The starting design was a 66-residue minibinder that rested two helices and their connecting loop against a lumazine-binding family protein from Lysobacter. Every structure and outcome described here came from computation, with no binding measured.

Target: MLASALVLLLPWCGAAAQAQAAPSPEANKLVPTASAEDYAAVRKVLDRYIEAGRQGKSELMRTAFLPQATIHGLAPDGSLSGGPIRSLFDYIDSAPAAKQLQAQIVSIEIVGSVAQVRVESDHWNGARYSDLFQLLKVGGEWKILSKIYHTH

Starting design: MSESLEEEIERLYQRVMEVAREAAREFQFSPSRKAEEYRKAFRAYKNAPEGEKEKYAREILRILQQ

Modelled complex:
Amino acid sequence: MLASALVLLLPWCGAAAQAQAAPSPEANKLVPTASAEDYAAVRKVLDRYIEAGRQGKSELMRTAFLPQATIHGLAPDGSLSGGPIRSLFDYIDSAPAAKQLQAQIVSIEIVGSVAQVRVESDHWNGARYSDLFQLLKVGGEWKILSKIYHTH
Amino acid sequence: MSESLEEEIERLYQRVMEVAREAAREFQFSPSRKAEEYRKAFRAYKNAPEGEKEKYAREILRILQQ
């Protein structure tokens, strides 16, 4: 009632303001929506990570990560495990190729220059993982900054 | 019916791969000396030319027996 009464009390000012409704092209470029190209690029970055695990070759995933990237999770005793992303590369290179790996990109969320991705993996050399990735778009390219994992 | 040299080497590589799946999970990001020695040996095994794989395979098994 008050909102309706307020609108009715100022009909001409309200109508004039509504007549300016069409947004400019510049306003549309400010909308924080991800493009189909951004989703495809983020997916491609995660595909490099997955394929490197399947082949047991960290060189296939290295360009998917920022040099500053990290990996962390909890060891079975609950202590913090991981460190600089080179730890992941060393793990991949010192493990058998996970030829049976079944990985699913479950979600991709993109806000401007930031993304997060969830991957569910099974048969990773007998292990089941849930991974959360955070990415940044740096210099026009999506790169992983952080991976945290849960071992099932 | 004795096992040929080629059959013995193939069995060695199969055993390395069997133990490596477990060792990779066990050592993952462990900073221990044994874990570091294992990872170095397995990387050498993976990257070695065929004529050199046998020595790294035996080194991996030696490390894991300690």
């Amino acid at each position: 009632m008050l909102a309706s009464a307020l609108v009715l009390l100022l009909p001409w000012c309200g109508a004039a303001a509504q007549a300016q409704a069409a947004p400019s092209p510049e306003a549309n470029k400010l909308v924080p929506t991800a493009s189909a190209e951004d989703y495809a690029a983020v997916r491609k970055v995660l595909d490099r990570y997955i394929e490197a695990g399947r082949q047991g070759k960290s060189e296939l995933m290295r360009t998917a990560f920022l040099p500053q990237a990290t990996i962390h999770g909890l060891a079975p005793d609950g202590s913090l495990s991981g460190g600089p992303i080179r730890s992941l590369f060393d793990y991949i290179d010192s493990a058998p190729a996970a030829k049976q790996l079944q990985a699913q990109i479950v979600s991709i969320e993109i806000v401007g220059s930031v993304a997060q991705v969830r991957v569910e993996s099974d048969h990773w050399n007998g292990a089941r993982y849930s991974d959360l990735f955070q990415l940044l778009k740096v210099g026009g390219e999506w790169k992983i900054l952080s991976k945290i994992y849960h071992t099932h | 019916m004795s096992e040929s040299l080629e059959e013995e080497i193939e069995r060695l590589y199969q055993r390395v791969m069997e133990v490596a799946r477990e060792a990779a999970r066990e050592f993952q990001f462990s900073p221990s000396r044994k874990a570091e020695e294992y990872r170095k040996a397995f990387r050498a095994y993976k990257n070695a030319p065929e004529g050199e794989k046998e020595k790294y395979a035996r080194e991996i098994l030696r490390i894991l027996q300690q």

In the binder's first helix, M17, A20 and R21 gathered around target P96, A24 met A95, Q28 lay against Y91, and R25 hydrogen-bonded to the N125 backbone. Loop residue F29 nestled among target I71, G82, S87, Y91 and Y149. From the second helix, F42 covered target S94, A95 and P96, while Y38 and K46 hydrogen-bonded to the target backbone. All mutations were made in the binder.

## Trial 1: Position 20

Changing A to N at position 20 was predicted to make binding much weaker. Alanine had sat against target P96, whereas the variant could not be placed reliably. The larger amide may have crowded the proline ring. The starting sequence remained the working design.

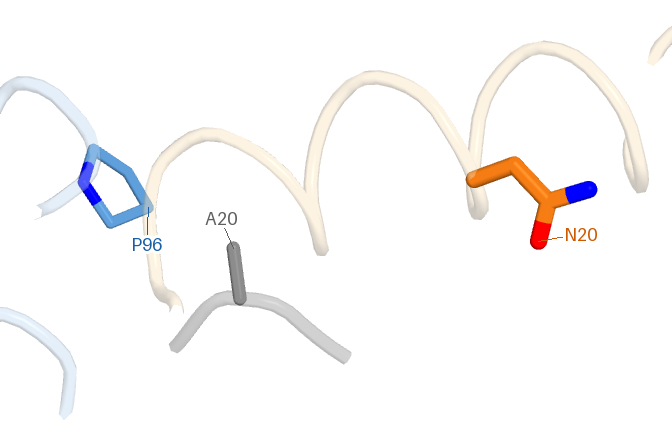
A to N at position 20 beside target P96, overlaid on the earlier pose, with the old side chain gray, the new one orange and the target blue. Here and below, any dashes link polar atoms that lie close in one sampled model; the discussion ignores those that don't recur across predictions.

## Trial 2: Position 25

With R to Q at position 25, predicted affinity was essentially unchanged. Glutamine gave up the hydrogen bond to target N125 and only grazed A127 and Y129, suggesting that this bond contributed little. The mutation was not kept.

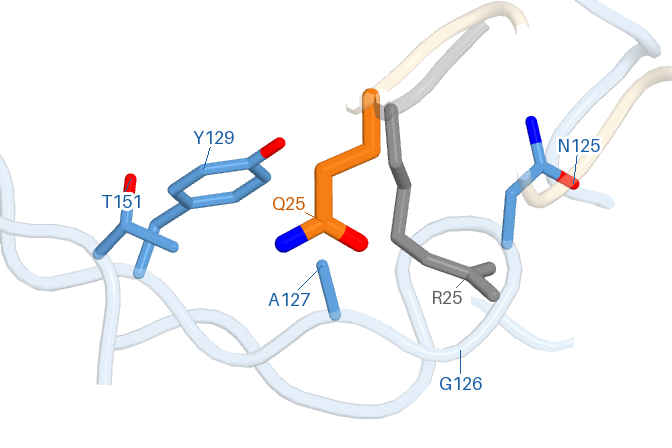
R to Q at position 25, with target N125, G126, A127 and Y129.

## Trial 3: Position 20

The mutation A to S at position 20 was expected to enhance affinity. Serine lay against target P96 just as alanine had. Its small size probably let it fit, although the contacts did not explain the gain. S20 entered the working design.

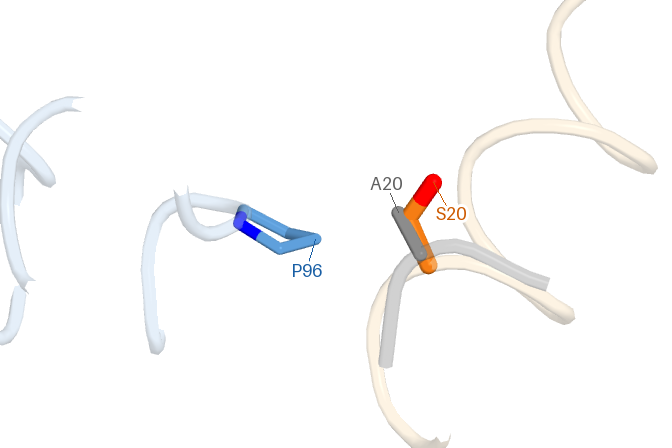
A to S at position 20, next to target P96.

## Trial 4: Positions 21, 25 and 42

Combining R to E at position 21, R to K at position 25 and F to L at position 42 was expected to reduce affinity sharply. No dependable pose emerged. The mutations reversed a charge beside target P96 and N125, shortened a hydrogen-bond donor and removed the ring covering S94 to P96. Their effects could not be separated, and all were discarded.

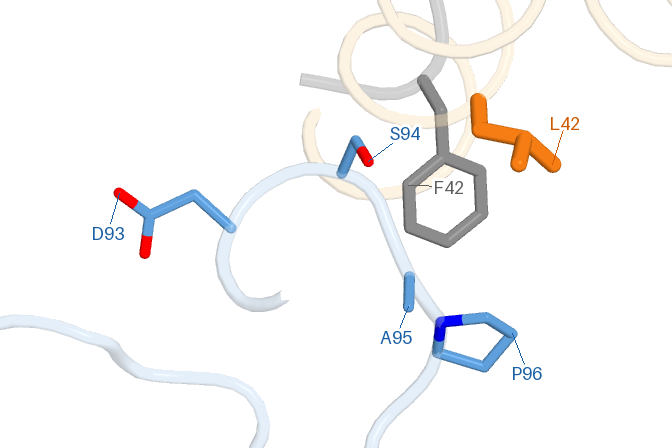
F to L at position 42, with target D93, S94, A95 and P96.

## Trial 5: Positions 21, 39 and 43

A variant with R to K at position 21, R to G at position 39 and R to K at position 43 was predicted to bind far more weakly. Its placement was uncertain, and it was dropped. Both lysines preserved charge, but glycine removed a side chain that had met target S94 and may have loosened the second helix.

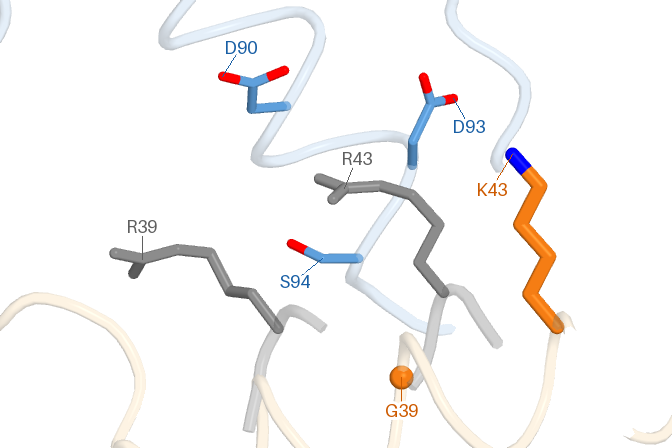
R to K at position 43 and R to G at position 39, overlaid on the earlier pose near target D90, D93 and S94.

## Trial 6: Positions 17, 28 and 42

Together, M to L at position 17, Q to M at position 28 and F to I at position 42 greatly reduced expected affinity. The variant had no trustworthy pose and was set aside. Branched side chains at 17 and 42 may have fitted target P96 poorly, but neither they nor the change beside Y91 could be singled out.

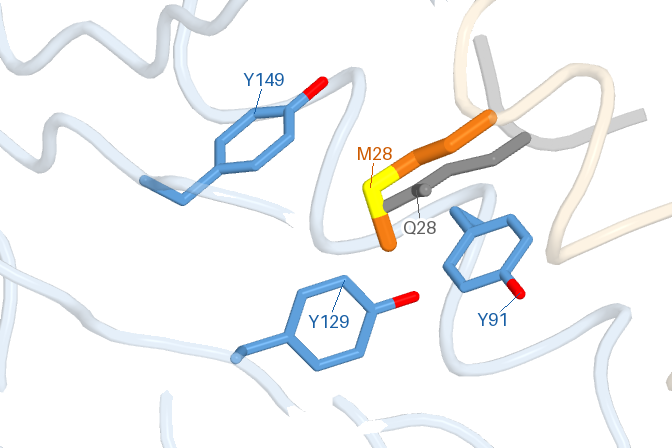
Q to M at position 28, with target Y91, Y129 and Y149.

## Trial 7: Positions 21, 29 and 39

Much weaker binding was predicted for R to E at position 21, F to I at position 29 and R to H at position 39. The original residues had met the target around P96, I71 and S94, respectively. With all these sites altered and no reliable pose, the cause was unresolved. None was retained.

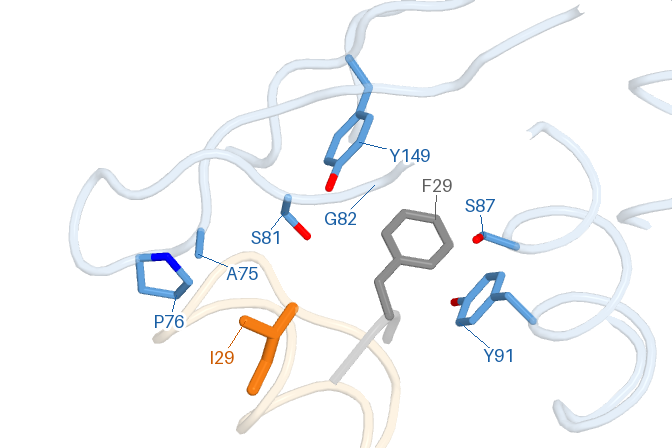
F to I at position 29, overlaid on the earlier pose near target S81, G82, S87, Y91 and Y149.

## Trial 8: Position 43

On its own, R to V at position 43 was expected to reduce affinity severely. Arginine had only brushed target D90, D93 and S94, yet the variant lacked a convincing pose and was rejected. Lost attraction to the aspartates, or valine's low helix propensity, might have mattered in this sequence.

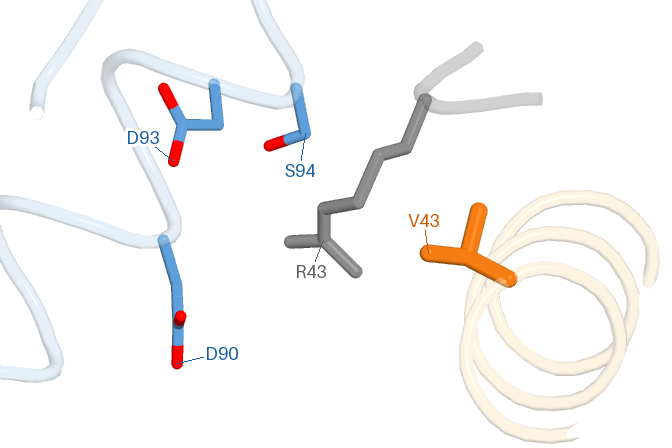
R to V at position 43, overlaid on the earlier pose near target D90, D93 and S94.

## Trial 9: Positions 10, 21 and 22

The design carrying E to Q at position 10, R to K at position 21 and E to T at position 22 was predicted to bind more tightly. K21 preserved the contacts with target P96 and N125, while positions 10 and 22 stayed clear of the interface. Binder A24 gained contact with Y91 as F29 lost it, and Y38 settled against S94. Removing negative charge may have helped near the target's aspartates, though no mutation was isolated. All three joined the working design.

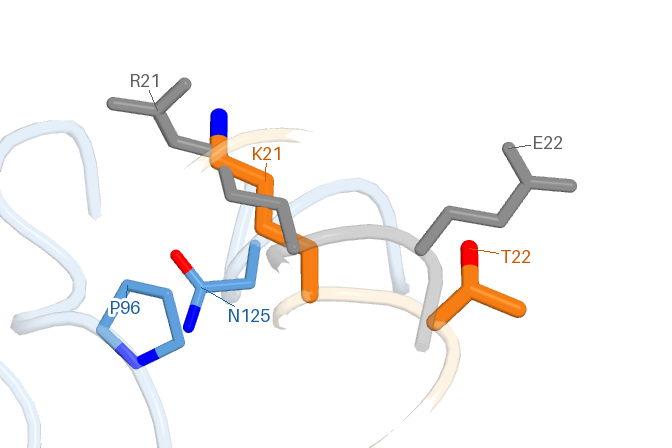
R to K at position 21 and E to T at position 22, with target P96 and N125.

## Trial 10: Position 42

Substituting F to T at position 42 was predicted to weaken binding greatly. Phenylalanine had spanned target S94, A95 and P96, a surface that the small, polar threonine probably could not cover. No reliable pose was found, and F42 stayed.

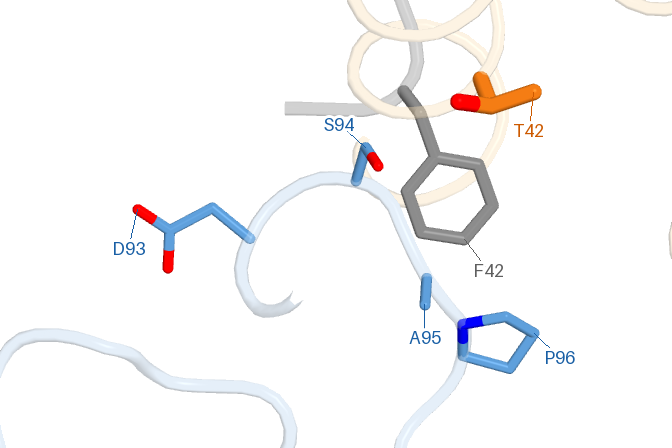
F to T at position 42, with target D93, S94, A95 and P96.

## Trial 11: Position 42

A large drop in affinity was expected from F to K at position 42. Lysine met only target S94, and the binder shifted. Its F29 gained contacts with L88 and Y91 and a backbone hydrogen bond to S87, but M17, S20 and K21 all left P96. This suggested that the ring helped seat both helices, and it was retained.

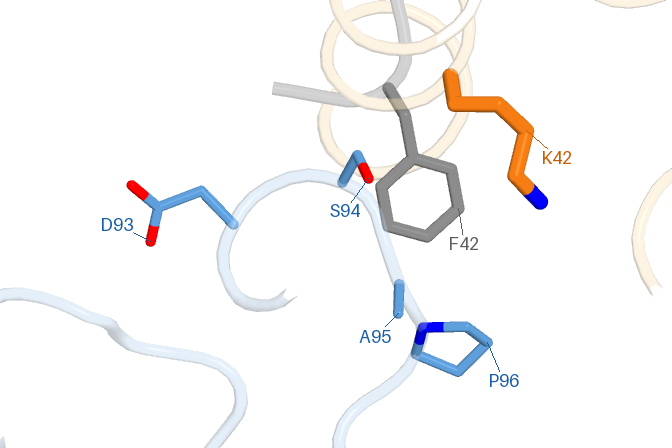
F to K at position 42, with target D93, S94, A95 and P96.

## Trial 12: Position 29

With F to I at position 29, the binder was predicted to bind much more weakly. Isoleucine reached most of the same target residues, exchanging S81 for Y91. Binder R25 gained contact with A127, but A24 lost Y91 and Y38 no longer lay against S94. A flat ring probably suited the surface at G82 better than a branched chain. F29 was kept.

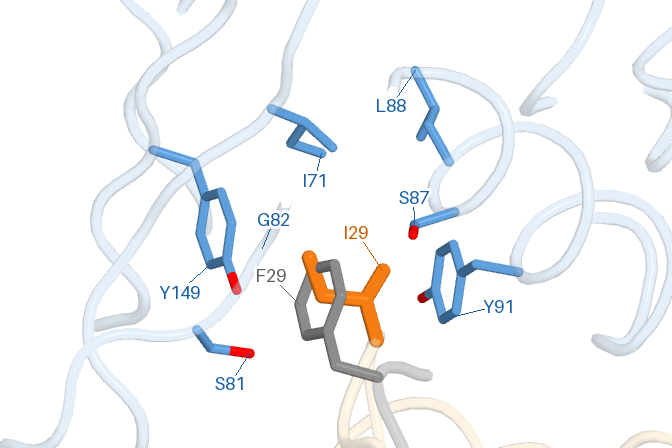
F to I at position 29, among target I71, S81, G82, S87, Y91 and Y149.

## Trial 13: Positions 28, 43 and 45

Introducing Q to M at position 28, R to V at position 43 and Y to F at position 45 was expected to enhance affinity. Methionine kept target Y91 and also reached L88, plausibly a good nonpolar match. V43 still met D93, and position 45 made no lasting target contact. Credit could not be assigned, but valine's different showing in trial 8 implied that the surrounding sequence mattered. All three passed into the working design.

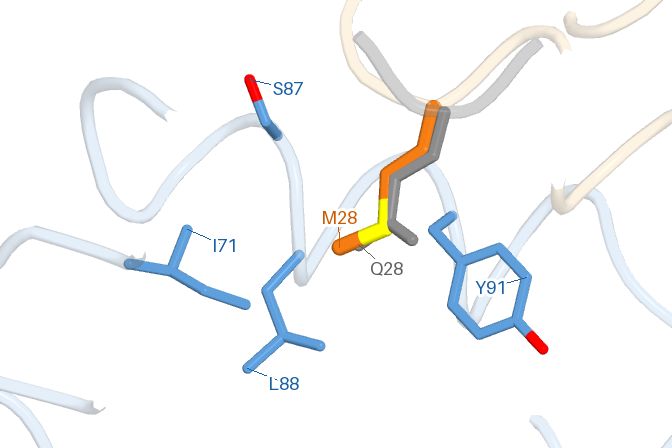
Q to M at position 28, with target I71, S87, L88 and Y91.

## Trial 14: Positions 28, 29 and 42

Weaker binding was predicted for M to A at position 28, F to Q at position 29 and F to Y at position 42. Alanine lost target L88. Glutamine hydrogen-bonded to S81 and the G82 backbone but gave up I71, S87 and Y149, while tyrosine preserved the contacts of F42. The new bonds apparently did not repay the lost packing, and the variant was dropped.

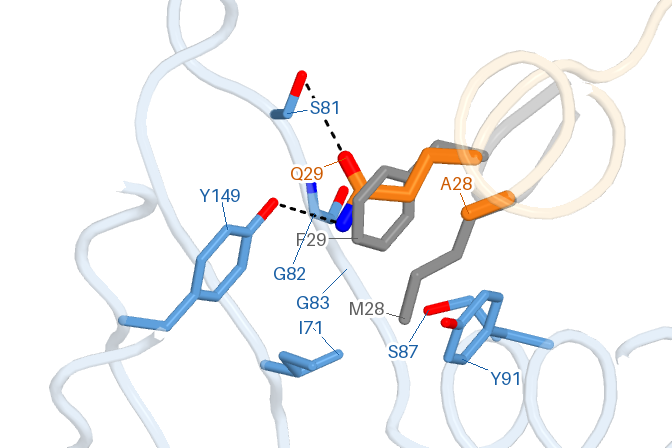
F to Q at position 29 and M to A at position 28, with target I71, S81, G82, S87, Y91 and Y149.

## Trial 15: Positions 20, 25 and 42

The combination of S to L at position 20, R to L at position 25 and F to Y at position 42 was expected to reduce affinity steeply. It could not be positioned with confidence and was discarded. Crowding of target P96 by L20 was a plausible cause, echoing asparagine there, although the other mutations may have contributed.

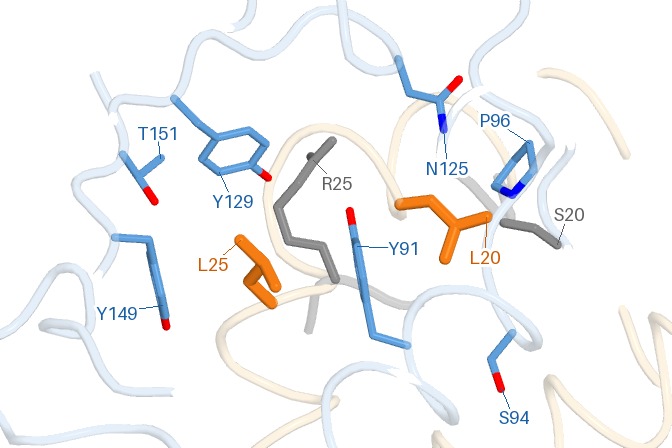
R to L at position 25 and S to L at position 20, with target Y91, S94, P96, N125 and Y129.

## Trial 16: Position 24

Changing A to M at position 24 was predicted to make binding far weaker. Methionine kept target Y91 and A95 and added N125. Some other contacts formed too, but binder K21 lost P96, M28 lost L88 and F29 lost S81. The extra bulk seemed to nudge its neighbors out of place, so A24 stayed.

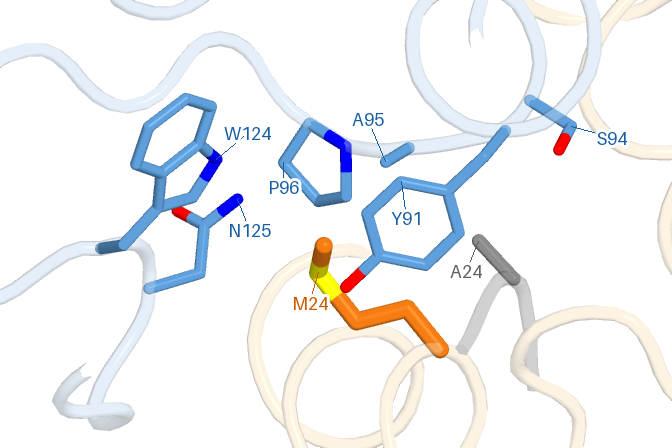
A to M at position 24, with target Y91, A95, P96, W124 and N125.

## The final design

The working design from trial 13 was the best overall, with a confidently modelled interface and far tighter predicted binding than the start. It carried Q10, S20, K21, T22, M28, V43 and F45.

Final design: MSESLEEEIQRLYQRVMEVSKTAAREFMFSPSRKAEEYRKAFVAFKNAPEGEKEKYAREILRILQQ

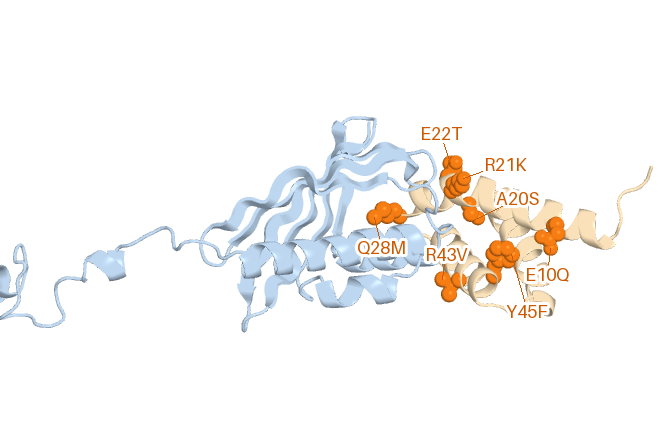
The final complex, with the target pale blue, the binder pale orange and the side chains that differ from the start as orange spheres.

The predictions favored aromatic rings at two binder positions: F42 over target S94 to P96, and F29 against I71, S81, G82, S87 and Y149. They also favored small residues, with serine at 20 beside P96 and alanine at 24 beside Y91 and A95. Methionine at 28 appeared to suit L88 and Y91, although it was never tested alone. The backbone hydrogen bonds from Y38 and K46 persisted but were not probed by mutation, while position 25 tolerated glutamine and position 43 depended on context. The predictions argued against added bulk at 20 or 24 and against nonaromatic replacements at 29 or 42, even where these brought new contacts.